Interviewer: The starting design is a nanobody against a WYL domain-containing protein from Pullulanibacillus.

The target sequence is: MAIKKHVGDIIEMIYLDQHGDMSQRTIKVISQRGALLVAYCYTKQSIRTFSTDNILSWKLIKRATVAS

The nanobody starts as: QVQLQESGGGLVQAGGSLRLSCAASGHTSSIFLMGWFRQAPGKEREFVGAIFWGAGKTSYADSVKDRFTISRDNAKNTVYLEMNNLKPEDTAVYYCAASTLKSGRYSDPGIYNYWGQGTQVTVSS

The predicted pose of the binder on its target:
């Protein structure tokens, strides 16, 4: 599943970790390189790397604001 | 509520193949994932594999990873378990299960709130 996103977007997702645990995460997108999404995770309060293959569902919370 | 009905079980020779079906009915839009479990006589119920409803991602127990495939029919609320290269140790009652939960471990039977009645698979040598 490909995530359609812009740098700075805030999304809410159900993420499957390496242990097989599902959890809700709120993140701010930093970058995406292929199947890897780098983001600030508000839930864990740190920058983390996510596999897009493990994003089970997601929704946009806030579109990035562009400075005028 | 969700109702699940397995079918396709039976007797098969070692090395053979069999496809199980699980038909879901009722409030199927609430399903987040579907799983297959099995229980052999005298053993604990064992996770076989799962499919995530929206994403279509599948995950499998190591013991079946290269031999079993889970798929779904997009036009029907039906999940399949295709079992290839069957071995006597695959003999068990196979259960279909569904979960509406969005948290927890997908291999944990405790997160599955709907279960089928089971179908017997017997693999002879």
């Amino acid at each position: 599943m490909a995530i359609k996103k812009h740098v700075g977007d805030i999304i809410e997702m159900i993420y499957l970790d390496q242990h097989g645990d599902m959890s809700q995460r709120t993140i701010k997108v930093i970058s995406q390189r292929g199947a890897l999404l780098v983001a600030y995770c508000y839930t864990k309060q740190s920058i983390r790397t996510f596999s897009t293959d493990n994003i089970l569902s997601w929704k946009l919370i806030k579109r990035a604001t562009v400075a005028s | 509520q969700v109702q699940l009905q397995e079918s396709g079980g039976g007797l098969v020779q070692a090395g053979g193949s069999l496809r199980l079906s699980c038909a879901a009915s009722g409030h199927t839009s609430s399903i987040f994932l579907m799983g297959w479990f099995r229980q052999a006589p005298g053993k604990e119920r064992e996770f076989v594999g799962a499919i995530f409803w929206g994403a279509g991602k599948t995950s499998y127990a190591d013991s079946v990873k290269d031999r079993f495939t889970i798929s779904r029919d997009n036009a029907k609320n039906t999940v399949y378990l295709e079992m290839n290269n069957l071995k006597p140790e695959d003999t068990a009652v196979y259960y279909c299960a569904a979960s509406t939960l969005k948290s927890g471990r997908y291999s944990d039977p405790g997160i599955y709130n709907y279960w089928g009645q089971g179908t017997q698979v017997t693999v002879s040598s």

How does it sit?

Designer: Every structure and binding effect here is computed, and none is measured. With residues numbered sequentially along each chain, the nanobody's F32 and L33 in CDR1 and F52 and A55 in CDR2 cover a hydrophobic patch formed by target I14, L16, M22 and L56. Its K57 lies against target L16 and hydrogen-bonds to N54. In CDR3, K102 touches target I14, R105 forms a salt bridge with target D21, and the backbones of G104 and Y106 pair with target M22 and G20. This design is our reference until another improves on it.

Interviewer: Take L33M, where the leucine rests against target M22. What happens?

Designer: The design is predicted to bind about as well as the reference. Methionine keeps the same contact, so one flexible hydrophobic side chain apparently substitutes for another. The reference stays.

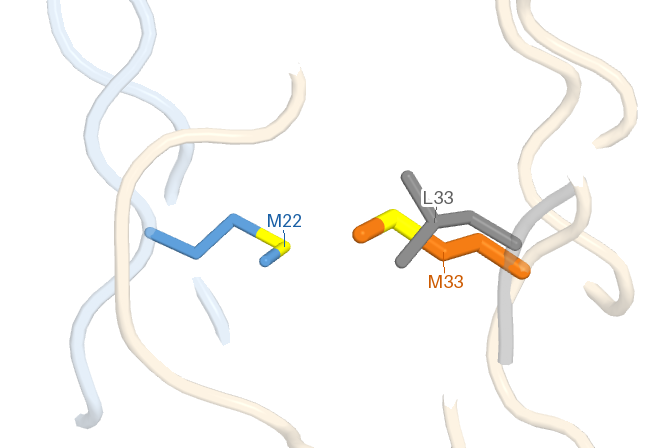
L33M beside target M22, with the old side chain in gray, the new one in orange and target residues in blue. Only one of the repeated predictions is pictured each time, with dashes for its possible hydrogen bonds; the description keeps to bonds found in a majority of the models.

Interviewer: I111 in CDR3 only grazes target M22. What about I111E?

Designer: It is predicted to bind far worse, and no reliable pose emerges. So light a contact doesn't explain that. The isoleucine may support the loop's shape, or a charge may be unwelcome near the hydrophobic patch.

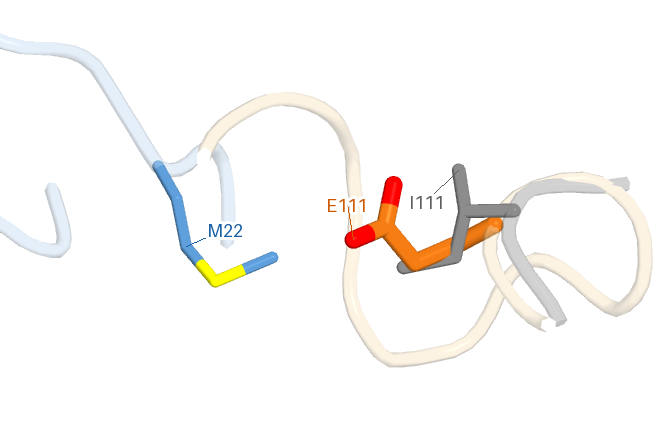
I111E with target M22.

Interviewer: Suppose we combine S103N, G104P and I111V. The serine and isoleucine brush target M22, and the glycine hydrogen-bonds to its backbone.

Designer: That design is predicted to bind much worse, with no dependable placement. Proline is a suspect because it lacks a backbone NH and restricts the loop, but the three mutations can't be separated here.

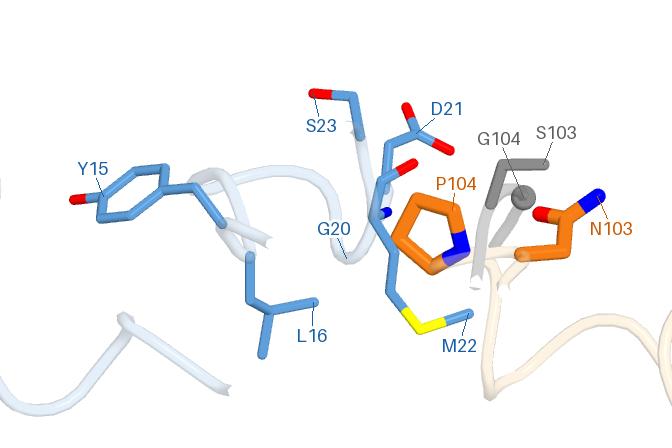
G104P and S103N laid onto the reference pose, near target L16, G20, D21, M22 and S23.

Interviewer: And G104A alone, at that backbone link to target M22?

Designer: It is predicted to bind worse. The hydrogen bond survives, so the cost probably comes from fitting in a methyl group, or from losing a backbone shape that glycine adopts easily.

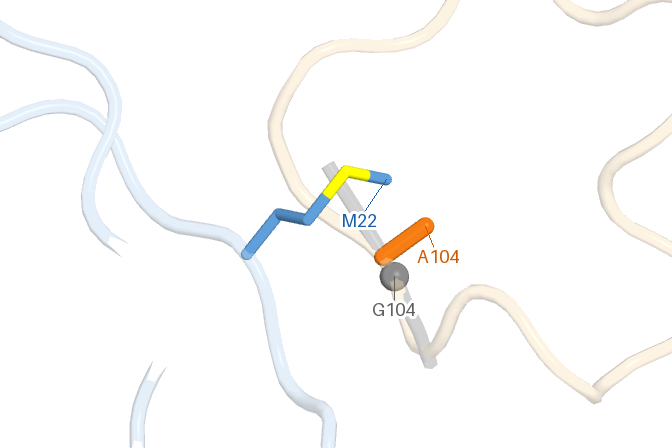
G104A with target M22.

Interviewer: Y106 lies against target L16 and G20, besides pairing with the G20 backbone. How does Y106D fare?

Designer: Far worse binding is predicted, and the model finds no convincing arrangement. Aspartate is short and charged, which likely makes it a poor cover for the target's leucine.

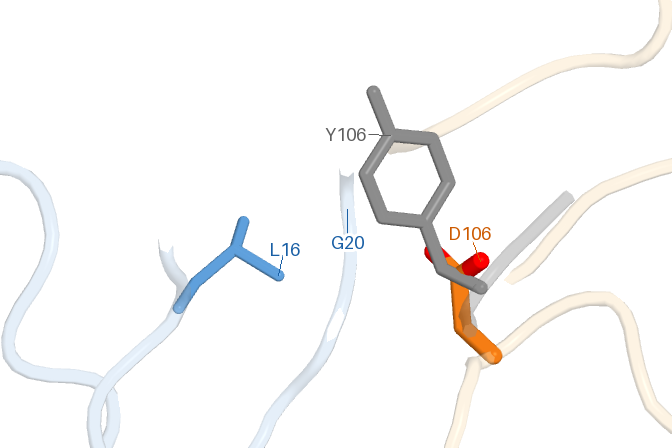
Y106D with target L16 and G20.

Interviewer: What about F32E, A55S and R105N together? F32 contacts target I14, M22 and L56, and A55 contacts L56. R105 has its salt bridge to target D21 and a hydrogen bond to the H19 backbone.

Designer: The combination is predicted to bind far worse and has no trustworthy pose. It makes hydrophobic positions polar and removes the positive charge facing target D21. Either could hurt, and I can't apportion the loss.

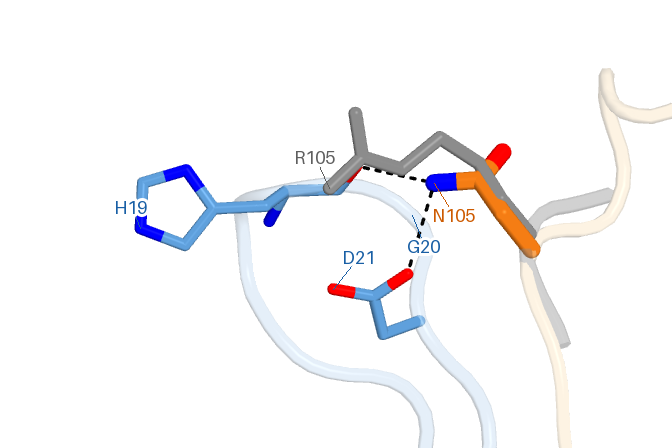
R105N with target H19, G20 and D21.

Interviewer: Back at the tyrosine over target L16 and G20, what does Y106Q do?

Designer: This design is also predicted to bind much worse, without a settled pose. Glutamine is neutral, so aspartate's charge probably isn't the whole problem. The position seems to need a nonpolar surface.

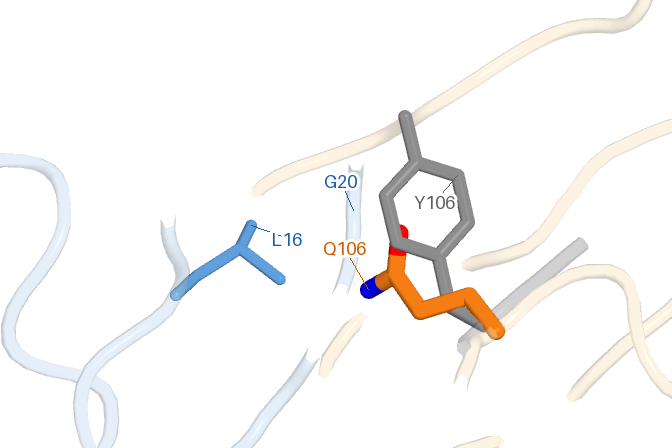
Y106Q with target L16 and G20.

Interviewer: F52 sits among target L16, M22 and L56. What is the effect of F52Y?

Designer: It is predicted to bind far worse, and the complex becomes uncertain. The only addition is a hydroxyl, which I suspect crowds that hydrophobic cluster or ends up buried without a hydrogen-bonding partner.

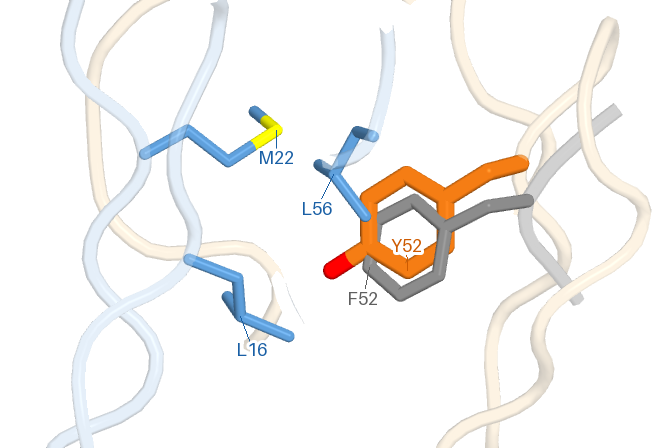
F52Y with target L16, M22 and L56.

Interviewer: How about R105Y alone, replacing the arginine that engages target D21 and the H19 backbone?

Designer: The prediction is much worse binding, with no reliable orientation. Tyrosine can't form a salt bridge, which suggests that the charge pairing with target D21 matters, although the rigid ring may also fit badly.

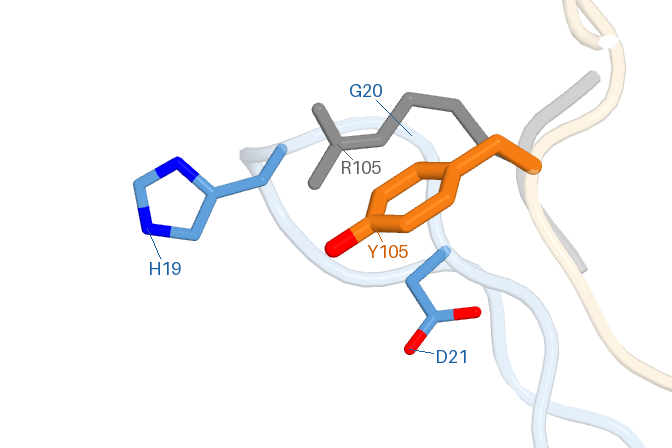
R105Y with target H19, G20 and D21.

Interviewer: And Y106R, putting arginine where the ring meets target L16 and G20?

Designer: That one is predicted to bind far worse, again with no clear pose. Arginine has a long hydrocarbon stem, but its charged tip presumably suits this spot no better than the other polar replacements do.

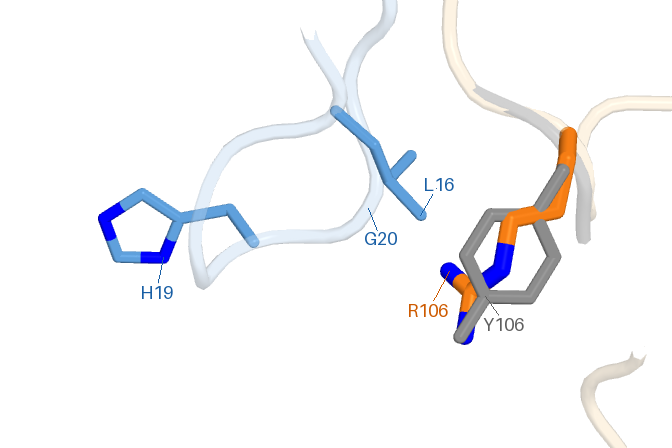
Y106R with target L16, H19 and G20.

Interviewer: What does G104E do at the glycine paired with target M22?

Designer: It is predicted to bind much worse, and no credible pose remains. If alanine already strains this position, glutamate likely strains it more, while also bringing negative charge near target D21.

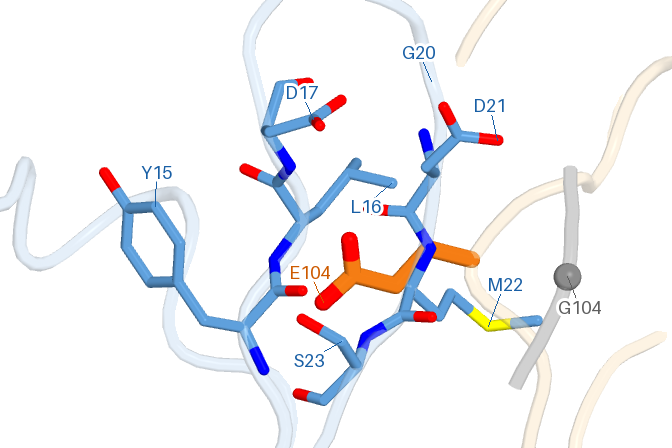
G104E laid onto the reference pose, near target L16, D17, G20, D21 and M22.

Interviewer: Consider Y106I, again at the contact with target L16 and G20.

Designer: This design is predicted to bind better. Isoleucine keeps both contacts and the backbone bond to G20, and it also reaches target M22. A compact hydrophobic side chain seems to fit here more snugly than the ring, and branching near the backbone favors the extended shape used in strand pairing. Y106I is carried forward as the new reference.

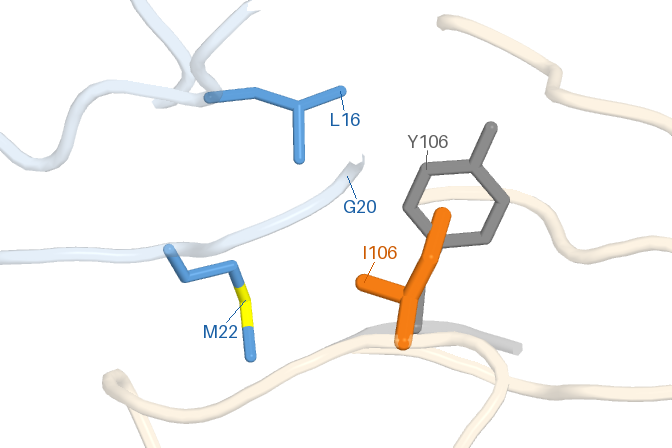
Y106I with target L16, G20 and M22.

Interviewer: With I106 now against target L16, G20 and M22, what about I106L?

Designer: It is predicted to bind worse. Leucine retains target L16, M22 and the backbone bond, but no longer packs against G20, while the nanobody's K57 picks up target L56. These side chains are isomers, so the position of the branch probably matters. Isoleucine stays.

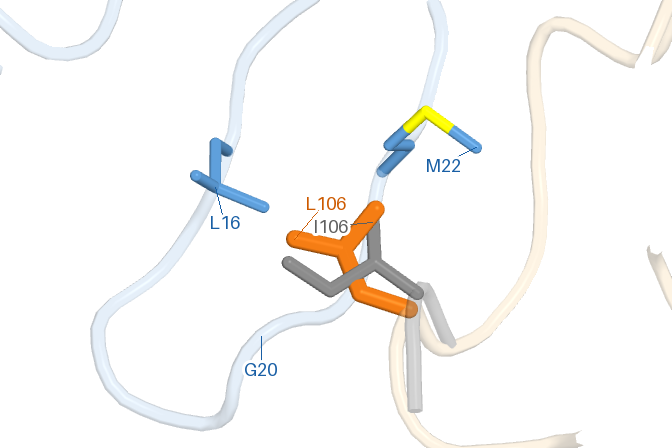
I106L with target L16, G20 and M22.

Interviewer: Now take L33M, W53L and S103T. L33 rests on target M22, S103 skims it, and W53 in CDR2 has no consistent target contact.

Designer: Together they are predicted to bind better. M33 still meets target M22, L53 makes no lasting contact, and T103 lightly touches target M22, S23 and Q24. L33M alone made little difference earlier, so the others may contribute, perhaps by shaping their loops, but the contacts don't settle it. All three enter the reference.

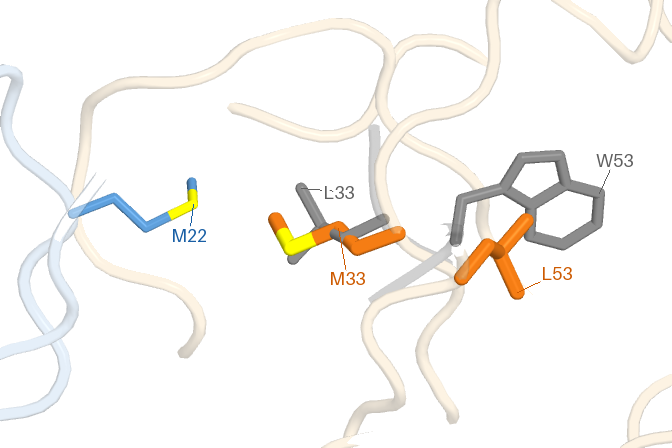
L33M and W53L with target M22.

Interviewer: F32 spans target I14, M22 and L56. What happens with F32N?

Designer: The design is predicted to bind far worse. Asparagine only grazes target I14 and M22 and loses L56, which the nanobody's K57 now touches. A small polar group likely leaves uncovered much of the surface that the ring buried.

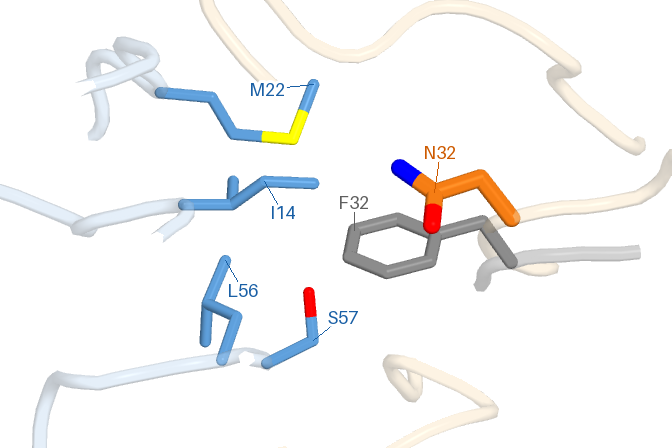
F32N with target I14, M22, L56 and S57.

Interviewer: What of L101F, K102R and R105K in CDR3? L101 brushes target M22, K102 leans on target I14, and R105 pairs with target D21.

Designer: Predicted binding is essentially unchanged. F101 and R102 keep their predecessors' contacts. K105 preserves the salt bridge and hydrogen-bonds to the target's H19 backbone, a bond the current reference lacks, while the nanobody's K57 stops packing against target N54. Keeping each residue's character seems tolerable, though gains and losses could cancel. None is carried forward.

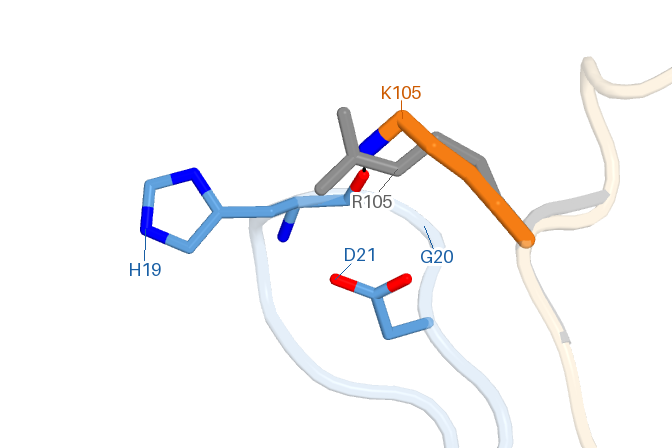
R105K with target H19, G20 and D21.

Interviewer: Then G104M, I106A and I111L? G104 bonds to the target's M22 backbone, I106 contacts target L16, G20 and M22, and I111 just reaches M22.

Designer: They are predicted to bind much worse, with no dependable pose. Bulk at 104 and a smaller hydrophobic group at 106 are both plausible causes, given the earlier designs, but neither is isolated.

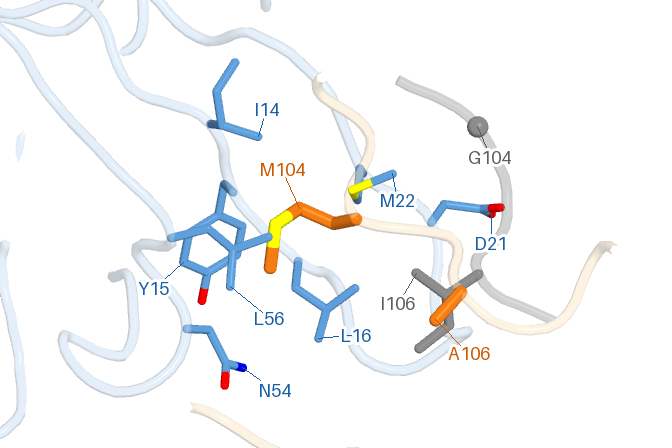
G104M and I106A laid onto the reference pose, near target I14, L16, D21, M22 and L56.

Interviewer: How do F52V, K102V and I106L fare? F52 touches target L16, M22 and L56, K102 touches I14, and I106 touches L16, G20 and M22.

Designer: This design is predicted to bind far worse. V52 retains only target L56, V102 still meets I14, and L106 again gives up packing on G20. The nanobody's K57 shifts its packing from target N54 to L56. I106L is unfavorable alone, and shrinking F52 plausibly adds to the loss.

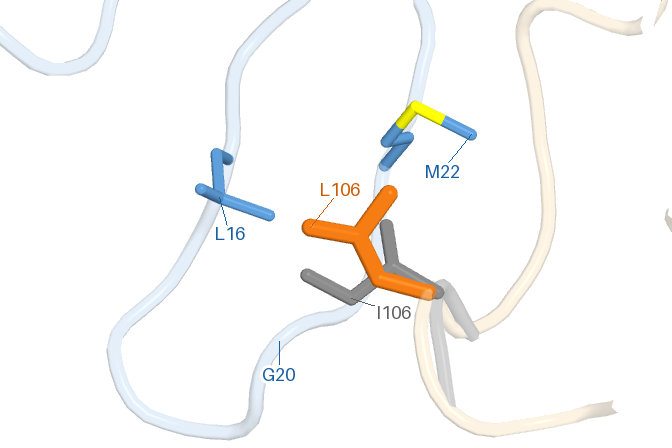
I106L with target L16, G20 and M22.

Interviewer: And F32T, F52I and A55S? All three original residues touch target L56, with F32 also on I14 and M22, and F52 on L16 and M22.

Designer: Much worse binding is predicted. T32 keeps only target L56, and I52 meets L16, N54 and L56, so neither reaches M22. S55 rests against target D53 and hydrogen-bonds to its backbone. The nanobody's K57 moves from target L16 and N54 to D53, and R105 stops packing against target D21. The new polar contact apparently can't repay the lost hydrophobic cover, though no single mutation can be blamed.

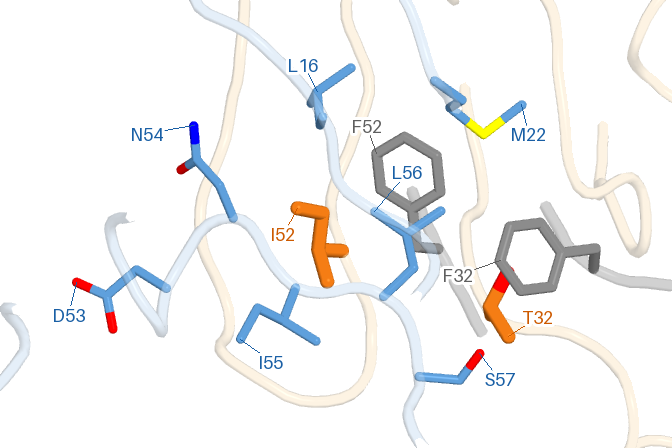
F52I and F32T with target L16, M22, D53, N54 and L56.

Interviewer: Which design comes out best overall?

Designer: The one carrying L33M, W53L, S103T and Y106I. It is predicted to bind better than the start, with moderate confidence in the modelled interface.

Its sequence is: QVQLQESGGGLVQAGGSLRLSCAASGHTSSIFMMGWFRQAPGKEREFVGAIFLGAGKTSYADSVKDRFTISRDNAKNTVYLEMNNLKPEDTAVYYCAASTLKTGRISDPGIYNYWGQGTQVTVSS

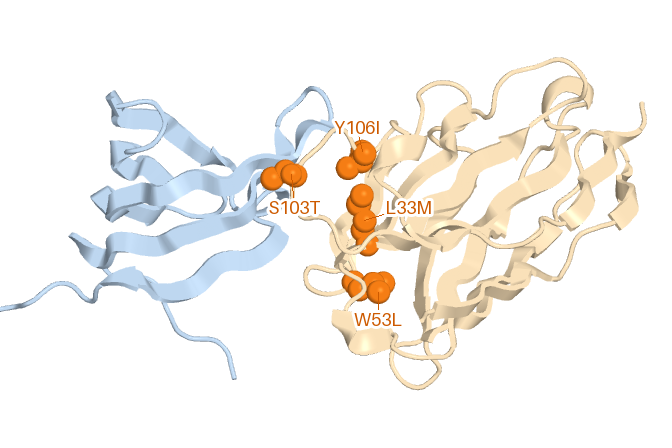
The whole final complex, with the target in pale blue, the nanobody in pale orange and side chains that differ from the start as orange spheres.

Interviewer: So what does this target want from a binder?

Designer: The predictions favor close hydrophobic cover of target I14, L16, M22 and L56. On the nanobody, that means phenylalanine at 32 and 52, leucine or methionine at 33, and isoleucine at 106. They also favor backbone pairing with target G20 and M22, with glycine at 104, and a positive side chain at 105 facing target D21. A55, K57 and K102 complete the rim, though none is varied alone.

The things to avoid are polar or charged replacements at 32 and 106, even an added hydroxyl at 52, any side chain at 104, and losing the charge at 105. The predictions also argue against glutamate at 111, despite how little that position touches the target.